# Editing a nanobody against the ribonuclease P protein component

Our target is the bacterial ribonuclease P protein component: MSEDYQGFRRLRKSWEYKRVKLMGCKYSTPHFVLLVADNVVDMSRLGVTVSRRVGNAVERNKVKRIIREFFRLNREKILDPLDYSVIARRGSAQLLSSEINLELKSLFLKTAINK

We start from this nanobody, with each chain numbered sequentially: DVQLVESGGGLVQAGGSLRVSCAASGRTFSIIAMGWFRQAPGKEREFVAAIIIVDGETYYADSVKGRFTISRDSAKNTVYLQMNSLKPEDTAVYYCAAADYVVPRGFSVPISYPYWGQGTQVTVSS

Computed backbone of the complex, before any changes:
């Protein structure tokens, strides 16, 4: 259905997150890590992890929402049917939404390796 | 929008050094990467170097690694390309470029950069 559709289908199972972590390419900015892996479903999927080290539940949910909205709004620019796992680091909850967006854009720029 | 102005080009002997600069103005707060490309007569514009603004990570074309250094002065919104051990084949127009959005082509291709300077000529004599 429209379940999990916020610009990407979601990673749900712990083994899916583990697979992306073990198999994927890793990219970093000061407050985020992005893992990118091939998948067999031929569609883009997104997982978001915000650990308790980032903040309380309200702060963590805010960060998750900003990350998901970024991917939803930029889905047309993300052409590859891959698994994406975003991990927020300590300090990310203190960033402005615009600062989070700049770091996420930078992560995407780093991942867009062609040739 | 964003405007880029290059300076510092010129004539230099092989083995010499030259530093070119690129000053950014306008809506610079949205820039996520800046880079240098070059174009020799009759050739396509080729990647030279890039710097990611958020963390300062740098990338270089293989042909310039170890000889060229990209750096940034965030207070002046200026990037520099220090070119050492110059060779005649480095002769080209050097263009500054900046990106404020994501394109799935990466930092080494021109289409990833919506903003360009007018270029500065670098000529390396034998």
């Amino acid at each position: 259905m429209s379940e999990d559709y916020q610009g990407f289908r979601r990673l749900r199972k712990s083994w899916e997150y583990k697979r992306v972590k073990l198999m994927g390419c890793k990219y970093s900015t000061p407050h985020f890590v992005l893992l990118v892996a091939d998948n067999v479903v031929d569609m883009s999927r997104l997982g978001v992890t915000v650990s308790r080290r980032v903040g309380n539940a309200v702060e963590r949910n805010k960060v998750k929402r900003i990350i998901r909205e970024f991917f939803r709004l930029n889905r047309e620019k993300i052409l590859d049917p891959l698994d994406y796992s975003v991990i927020a680091r300590r300090g990310s909850a203190q960033l402005l939404s615009s600062e989070i967006n700049l770091e996420l854009k930078s992560l995407f720029l780093k991942t867009a390796i062609n040739k | 929008d964003v405007q880029l102005v290059e300076s510092g080009g010129g004539l230099v002997q092989a083995g010499g050094s030259l530093r070119v600069s690129c000053a950014a103005s306008g809506r610079t707060f949205s820039i996520i990467a800046m880079g240098w490309f070059r174009q020799a007569p009759g050739k396509e514009r080729e990647f030279v170097a890039a710097i990611i603004i958020v963390d300062g990570e740098t990338y270089y074309a293989d042909s310039v690694k170890g000889r060229f250094t990209i750096s940034r002065d965030s207070a002046k919104n200026t990037v520099y390309l220090q070119m050492n051990s110059l060779k005649p084949e480095d002769t080209a127009v050097y263009y500054c470029a900046a990106a404020d959005y994501v394109v799935p082509r990466g930092f080494s291709v021109p289409i990833s950069y919506p903003y360009w300077g007018q270029g500065t000529q670098v000529t390396v004599s034998s």

Every structure and binding change we discuss is predicted, not measured.

## V54→I/E57→R/S108→I/I111→L

This variant's predicted affinity drops sharply from the start, and the binder can no longer be placed reliably. Originally, binder V54 rests on target T29, P30 and E103, and binder E57 forms a salt bridge with target K110; the other two positions make no steady contact. Arginine facing lysine probably brings repulsion, though we cannot isolate one edit among four.

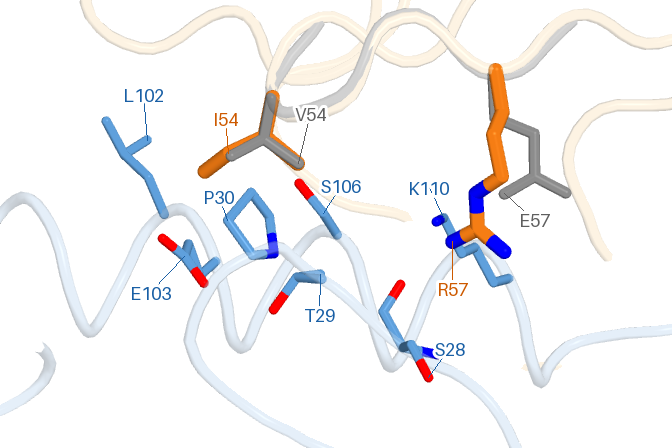
Here are V54→I/E57→R, laid onto the earlier pose, with old side chains gray, new ones orange, and target residues, including P30 and K110, blue. Throughout, dashed lines are the polar contacts of just the one model drawn; only those that persist from model to model count as bonds in the text.

## F107→Y

The F107→Y variant should bind more tightly than the running best. In CDR3, phenylalanine leans against target L109, whereas tyrosine makes a backbone-to-backbone hydrogen bond with it. That bond does not use the new hydroxyl, so the benefit may come from how the loop settles. We carry Y107 forward.

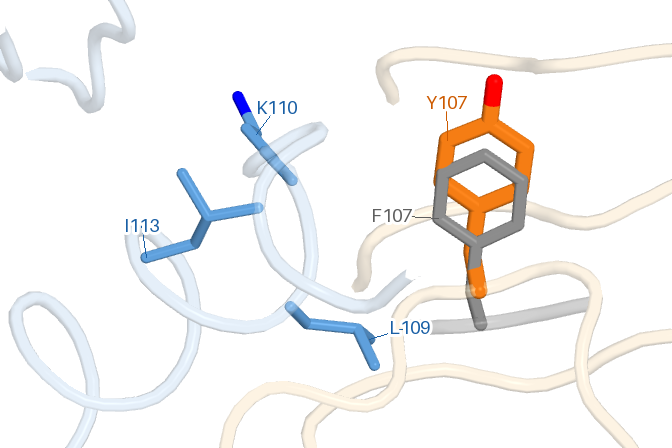
We see F107→Y beside target L109, K110 and I113.

## D55→N/Y101→R/V102→K/P104→F

These edits greatly weaken predicted affinity, leaving no trustworthy pose. Beforehand, binder D55 pairs with target K110, binder Y101 meets target N74 and K105, and binder P104 lies against target K77 and I78. Removing an acid and adding two positive charges plausibly suits this lysine-rich surface poorly.

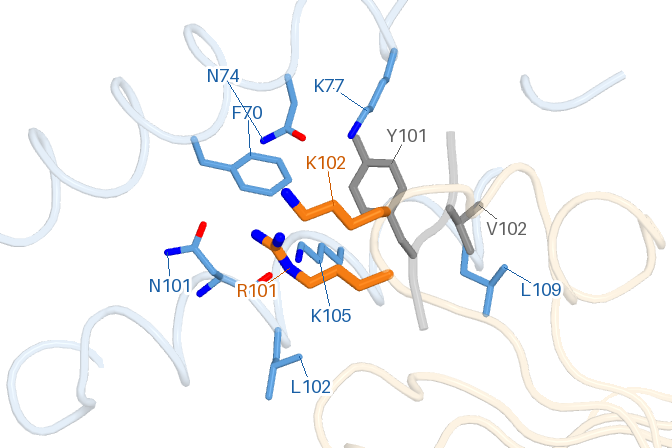
Y101→R/V102→K are laid onto the earlier pose near target N74, K77 and K105.

## V54→G/Y59→L/Y101→T/G106→L

With these edits in place, predicted binding falls steeply, and the pose becomes uncertain. Glycine removes the CDR2 side chain that meets target T29, P30 and E103, while threonine replaces the ring lying against target K105. Lost packing may contribute, but the effects are entangled.

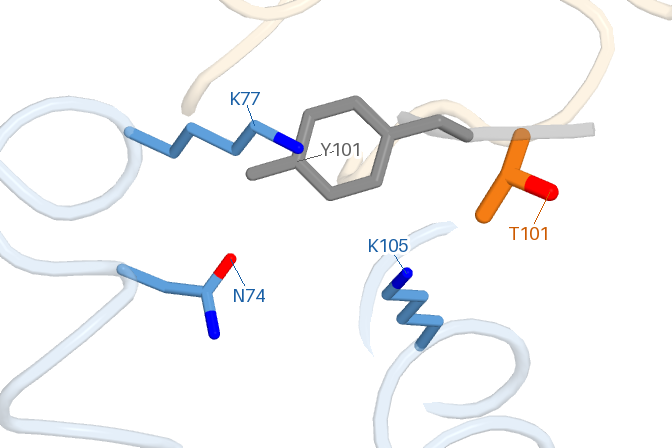
Y101→T appears with target N74, K77 and K105.

## Y101→T

Modelled binding after Y101→T alone is on par with the running best. The binder trades a hydrogen bond to target N74 and packing against K105 for a hydrogen bond to target K77, and its Y107 gains packing against target L109. So this edit alone does not explain the previous collapse. We keep Y101.

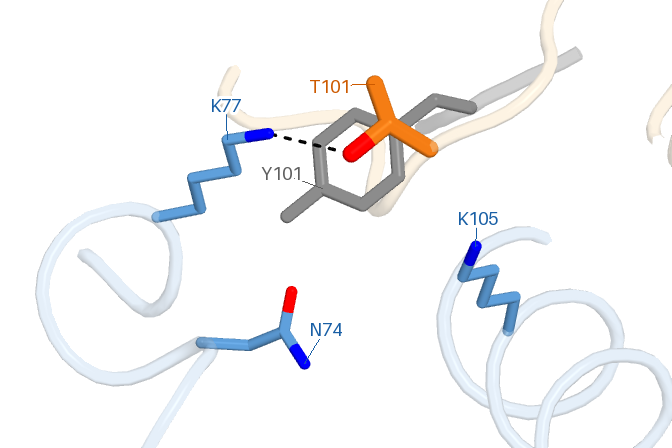
Here Y101→T sits among target N74, K77 and K105.

## I32→F/Y59→L/G106→L/Y107→H

This combination is strongly unfavorable for predicted binding, and no dependable pose emerges. In the running best, binder I32 in CDR1 fits against the target helix at K105 and L109. Phenylalanine might crowd that spot, while histidine might disturb the backbone bond to target L109.

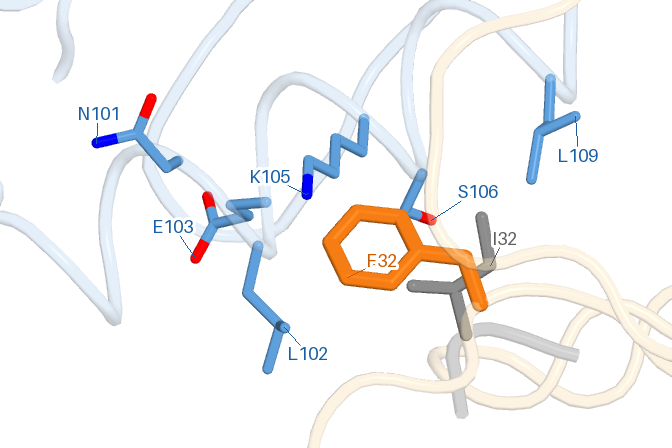
I32→F faces target K105, S106 and L109.

## I32→V/R105→S

This variant's computed affinity decreases. The shorter valine keeps target K105 but loses L109. In CDR3, serine gives up the arginine's backbone hydrogen bond with target N114 and only grazes target A112. Either loss could matter, and we set the pair aside.

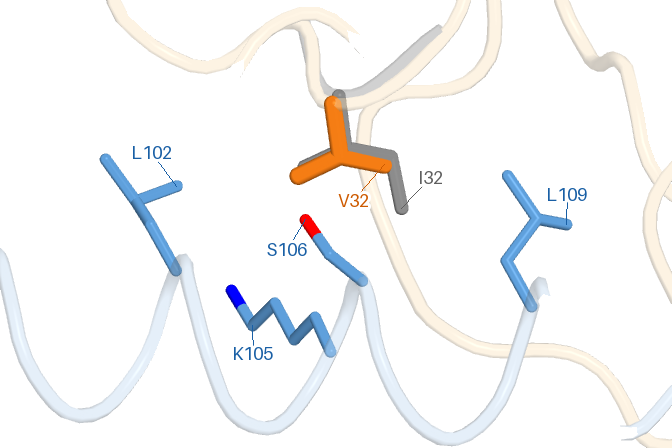
I32→V is shown with target L102, K105, S106 and L109.

## I32→V/I52→V/A99→I/R105→S

This variant should bind more tightly than the running best. Binder V32 now meets target L102, K105 and S106, binder V52 retains the contact with target K110, and binder I99 brushes target L109. Elsewhere, binder D100 gains a backbone hydrogen bond to target K105, binder V102 reaches target N74, and binder Y107 exchanges its bond to target L109 for packing.

Notice that the pair we just set aside is included. Adding I52→V/A99→I reverses the outcome, perhaps by reseating the loops. We carry all four forward.

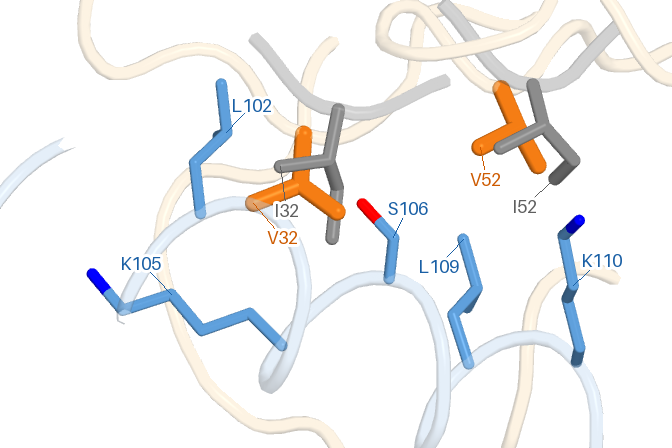
I32→V/I52→V appear alongside target L102, K105, S106, L109 and K110.

## I53→V/I111→L

These edits leave predicted affinity essentially as is. Neither position touches the target steadily, before or after, although binder Y107 picks up target I113. Conservative swaps seem tolerated here, and the running best stays.

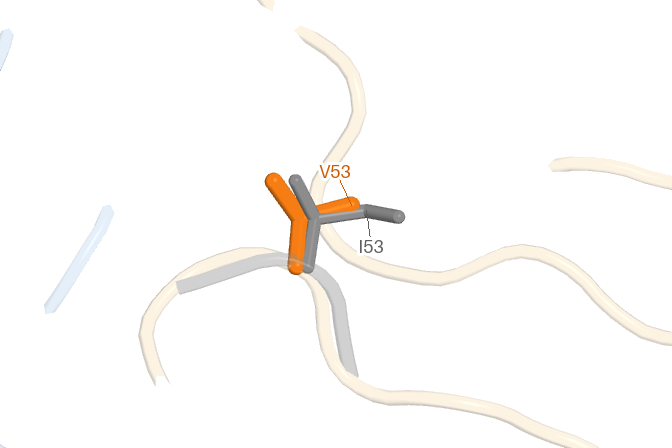
I53→V has no target residue close enough to be drawn.

## P110→G/I111→L

With P110→G/I111→L in place, predicted binding rises. The pose shifts, and binder L111 settles against target A112 and I113. Binder V32 and A33 gain target L109, and binder Y59 gains target I113; meanwhile, V32 leaves target L102 and binder Y107 leaves target L109.

The glycine makes no steady contact. Since leucine made none in the previous variant, replacing the rigid proline probably frees CDR3 to bring it into reach. Both edits go forward.

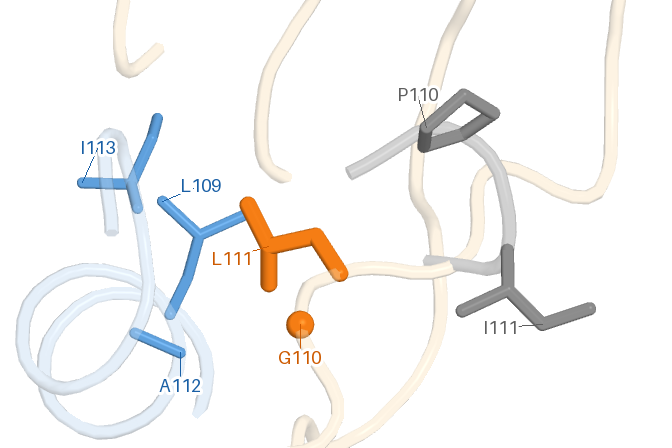
P110→G/I111→L appear near target L109, A112 and I113, with the old binder laid onto the new pose.

## Y59→F/S105→R

Expected binding after these edits is worse than that of the running best. Without its hydroxyl, binder residue 59 keeps target I113 but loses N114. Binder S105, now nestled against target Y84 and F108, becomes an arginine that meets L82 instead. Binder Y107 also loses the packing and backbone hydrogen bond it makes with target D80 in the shifted pose. Either edit could be responsible.

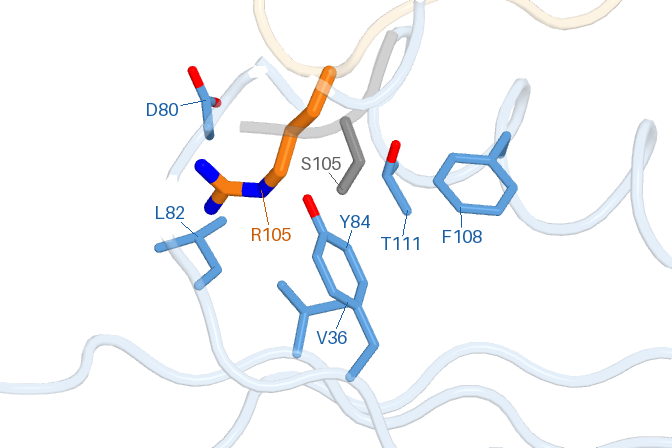
S105→R is shown near target D80, L82, Y84 and F108.

## I31→L/V103→Y/G106→I/Y107→W

This set is unfavorable for predicted binding. There is new packing: binder I106 reaches target V36, Y84, F108 and T111, and binder W107 adds target V36 and L82. But binder residue 103 leaves target L109, and the binder's D100, P104 and S105 lose contacts with target K105, K77 and F108, respectively. The extra bulk seems to displace the rest of CDR3.

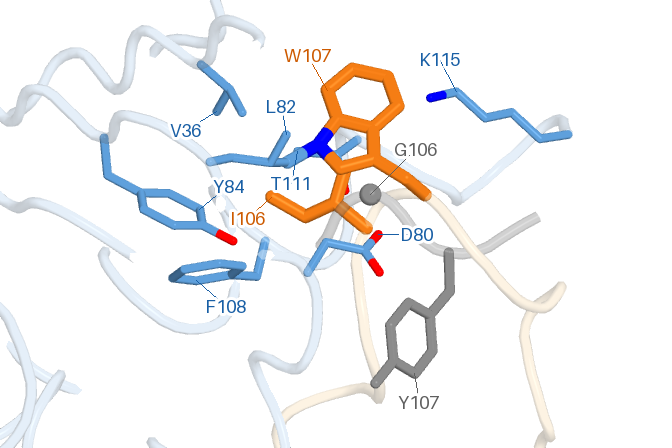
G106→I/Y107→W appear with target V36, D80, L82, Y84 and F108.

## Y59→N

The Y59→N variant's predicted affinity decreases sharply. Tyrosine lies against target I113 and N114, whereas asparagine scarcely reaches I113. Binder A33 also loses target L109, and binder Y107 loses target D80. This single edit suggests that the large ring steadies the interface beyond its own contacts.

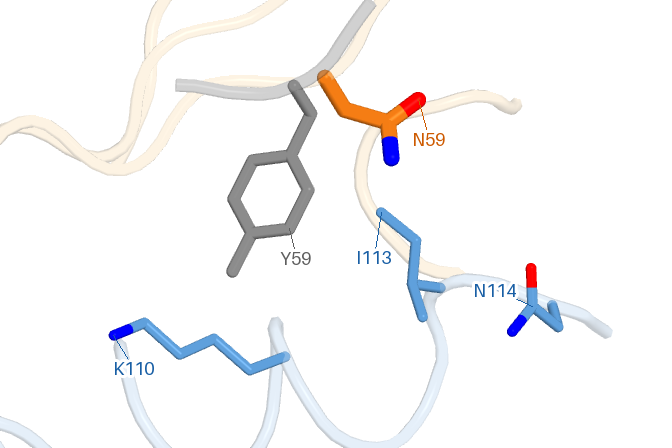
Y59→N sits beside target K110, I113 and N114.

## D55→L/Y107→A

This variant should bind far less tightly than the running best, and its placement is unresolved. Leucine cannot reproduce binder D55's salt bridge with target K110, and alanine removes the ring beside target D80. Both losses may count.

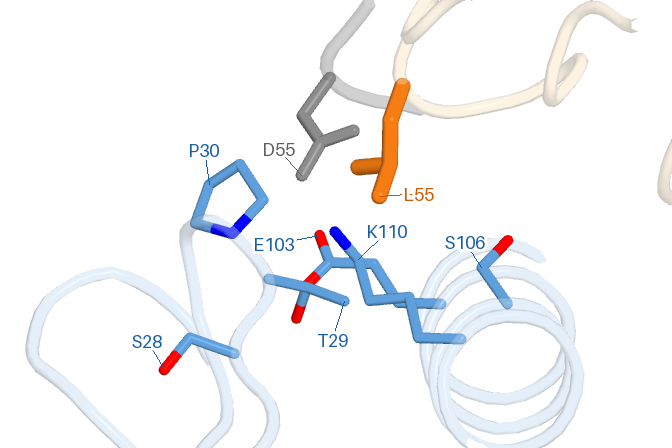
D55→L is shown near target T29, P30 and K110.

## A50→L/V54→A/Y101→I/Y107→H

These edits greatly weaken computed affinity. Binder L50 still meets target I113, but alanine loses the valine's snug fit against target T29 and E103. Isoleucine drops a faint contact with target K77, and histidine only skims target D80, without the backbone bond. Packing against target L109 and N114 thins too, suggesting a widespread loosening.

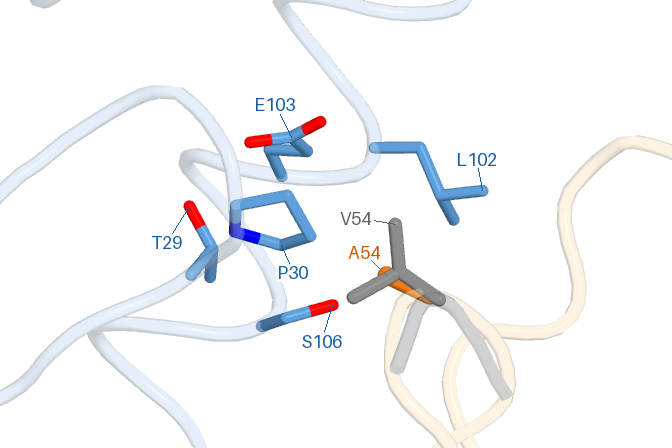
V54→A appears with target T29, P30, E103 and S106.

## D55→S

With D55→S in place, predicted binding falls steeply, and no reliable pose remains. The binder's aspartate rests against target P30 and pairs with target K110; serine is shorter and uncharged. Every variant replacing D55 so far loses its pose, so that salt bridge looks like an anchor.

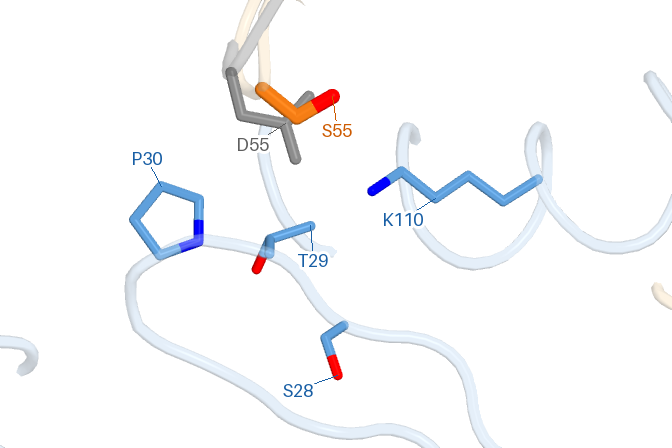
D55→S is shown with target S28, T29, P30 and K110.

## D55→S/E57→D/Y107→V/L111→M

Modelled binding after these edits is far worse than that of the running best, again without a convincing pose. They alter both acids paired with target K110, plus the residues meeting target D80, A112 and I113. Because D55→S alone causes a large loss, we learn little about its companions.

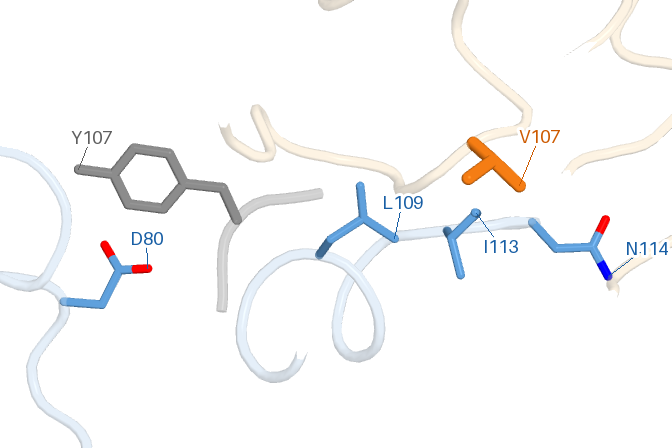
Y107→V is laid onto the earlier pose near target D80, L109, I113 and N114.

## I32→V/I52→V/A99→I/R105→S/F107→Y/P110→G/I111→L

Our overall best carries these edits and is predicted to bind far better than the start, with a confidently modelled interface: DVQLVESGGGLVQAGGSLRVSCAASGRTFSIVAMGWFRQAPGKEREFVAAIVIVDGETYYADSVKGRFTISRDSAKNTVYLQMNSLKPEDTAVYYCAAIDYVVPSGYSVGLSYPYWGQGTQVTVSS

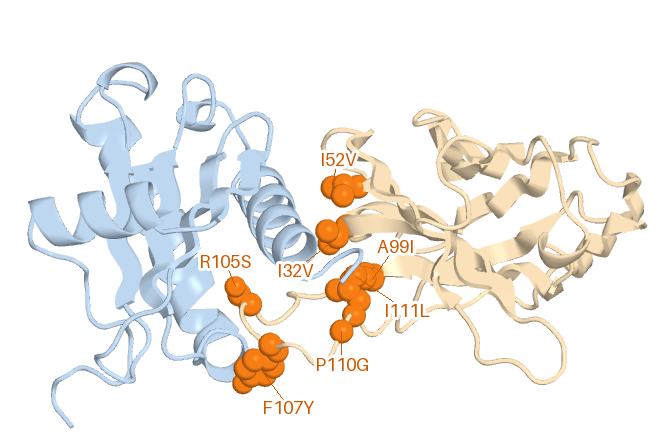
The whole final complex shows the target pale blue, the binder pale orange, and side chains that differ from the start as orange spheres.

So what does this target want? In CDR2, the predictions favor the acids D55 and E57 facing target K110, with the clearest evidence for D55. They also favor binder Y59 against target I113 and N114, and compact valines at binder positions 52 and 54.

Around target L109, they favor modest hydrophobic side chains: the binder's V32, A33, I99 and V103. CDR3 extends the interface with V102 against target F70 and F108, a small S105 against target Y84, and Y107 against target D80. A flexible binder G110 is favored together with L111, which meets target A112 and I113.

The predictions argue against removing D55's charge or swapping Y59 for a small polar residue. More tentatively, because those edits come in groups, they discourage adding positive charge near the target's lysines, shrinking binder V54 or Y107, and crowding CDR3 with bulky side chains.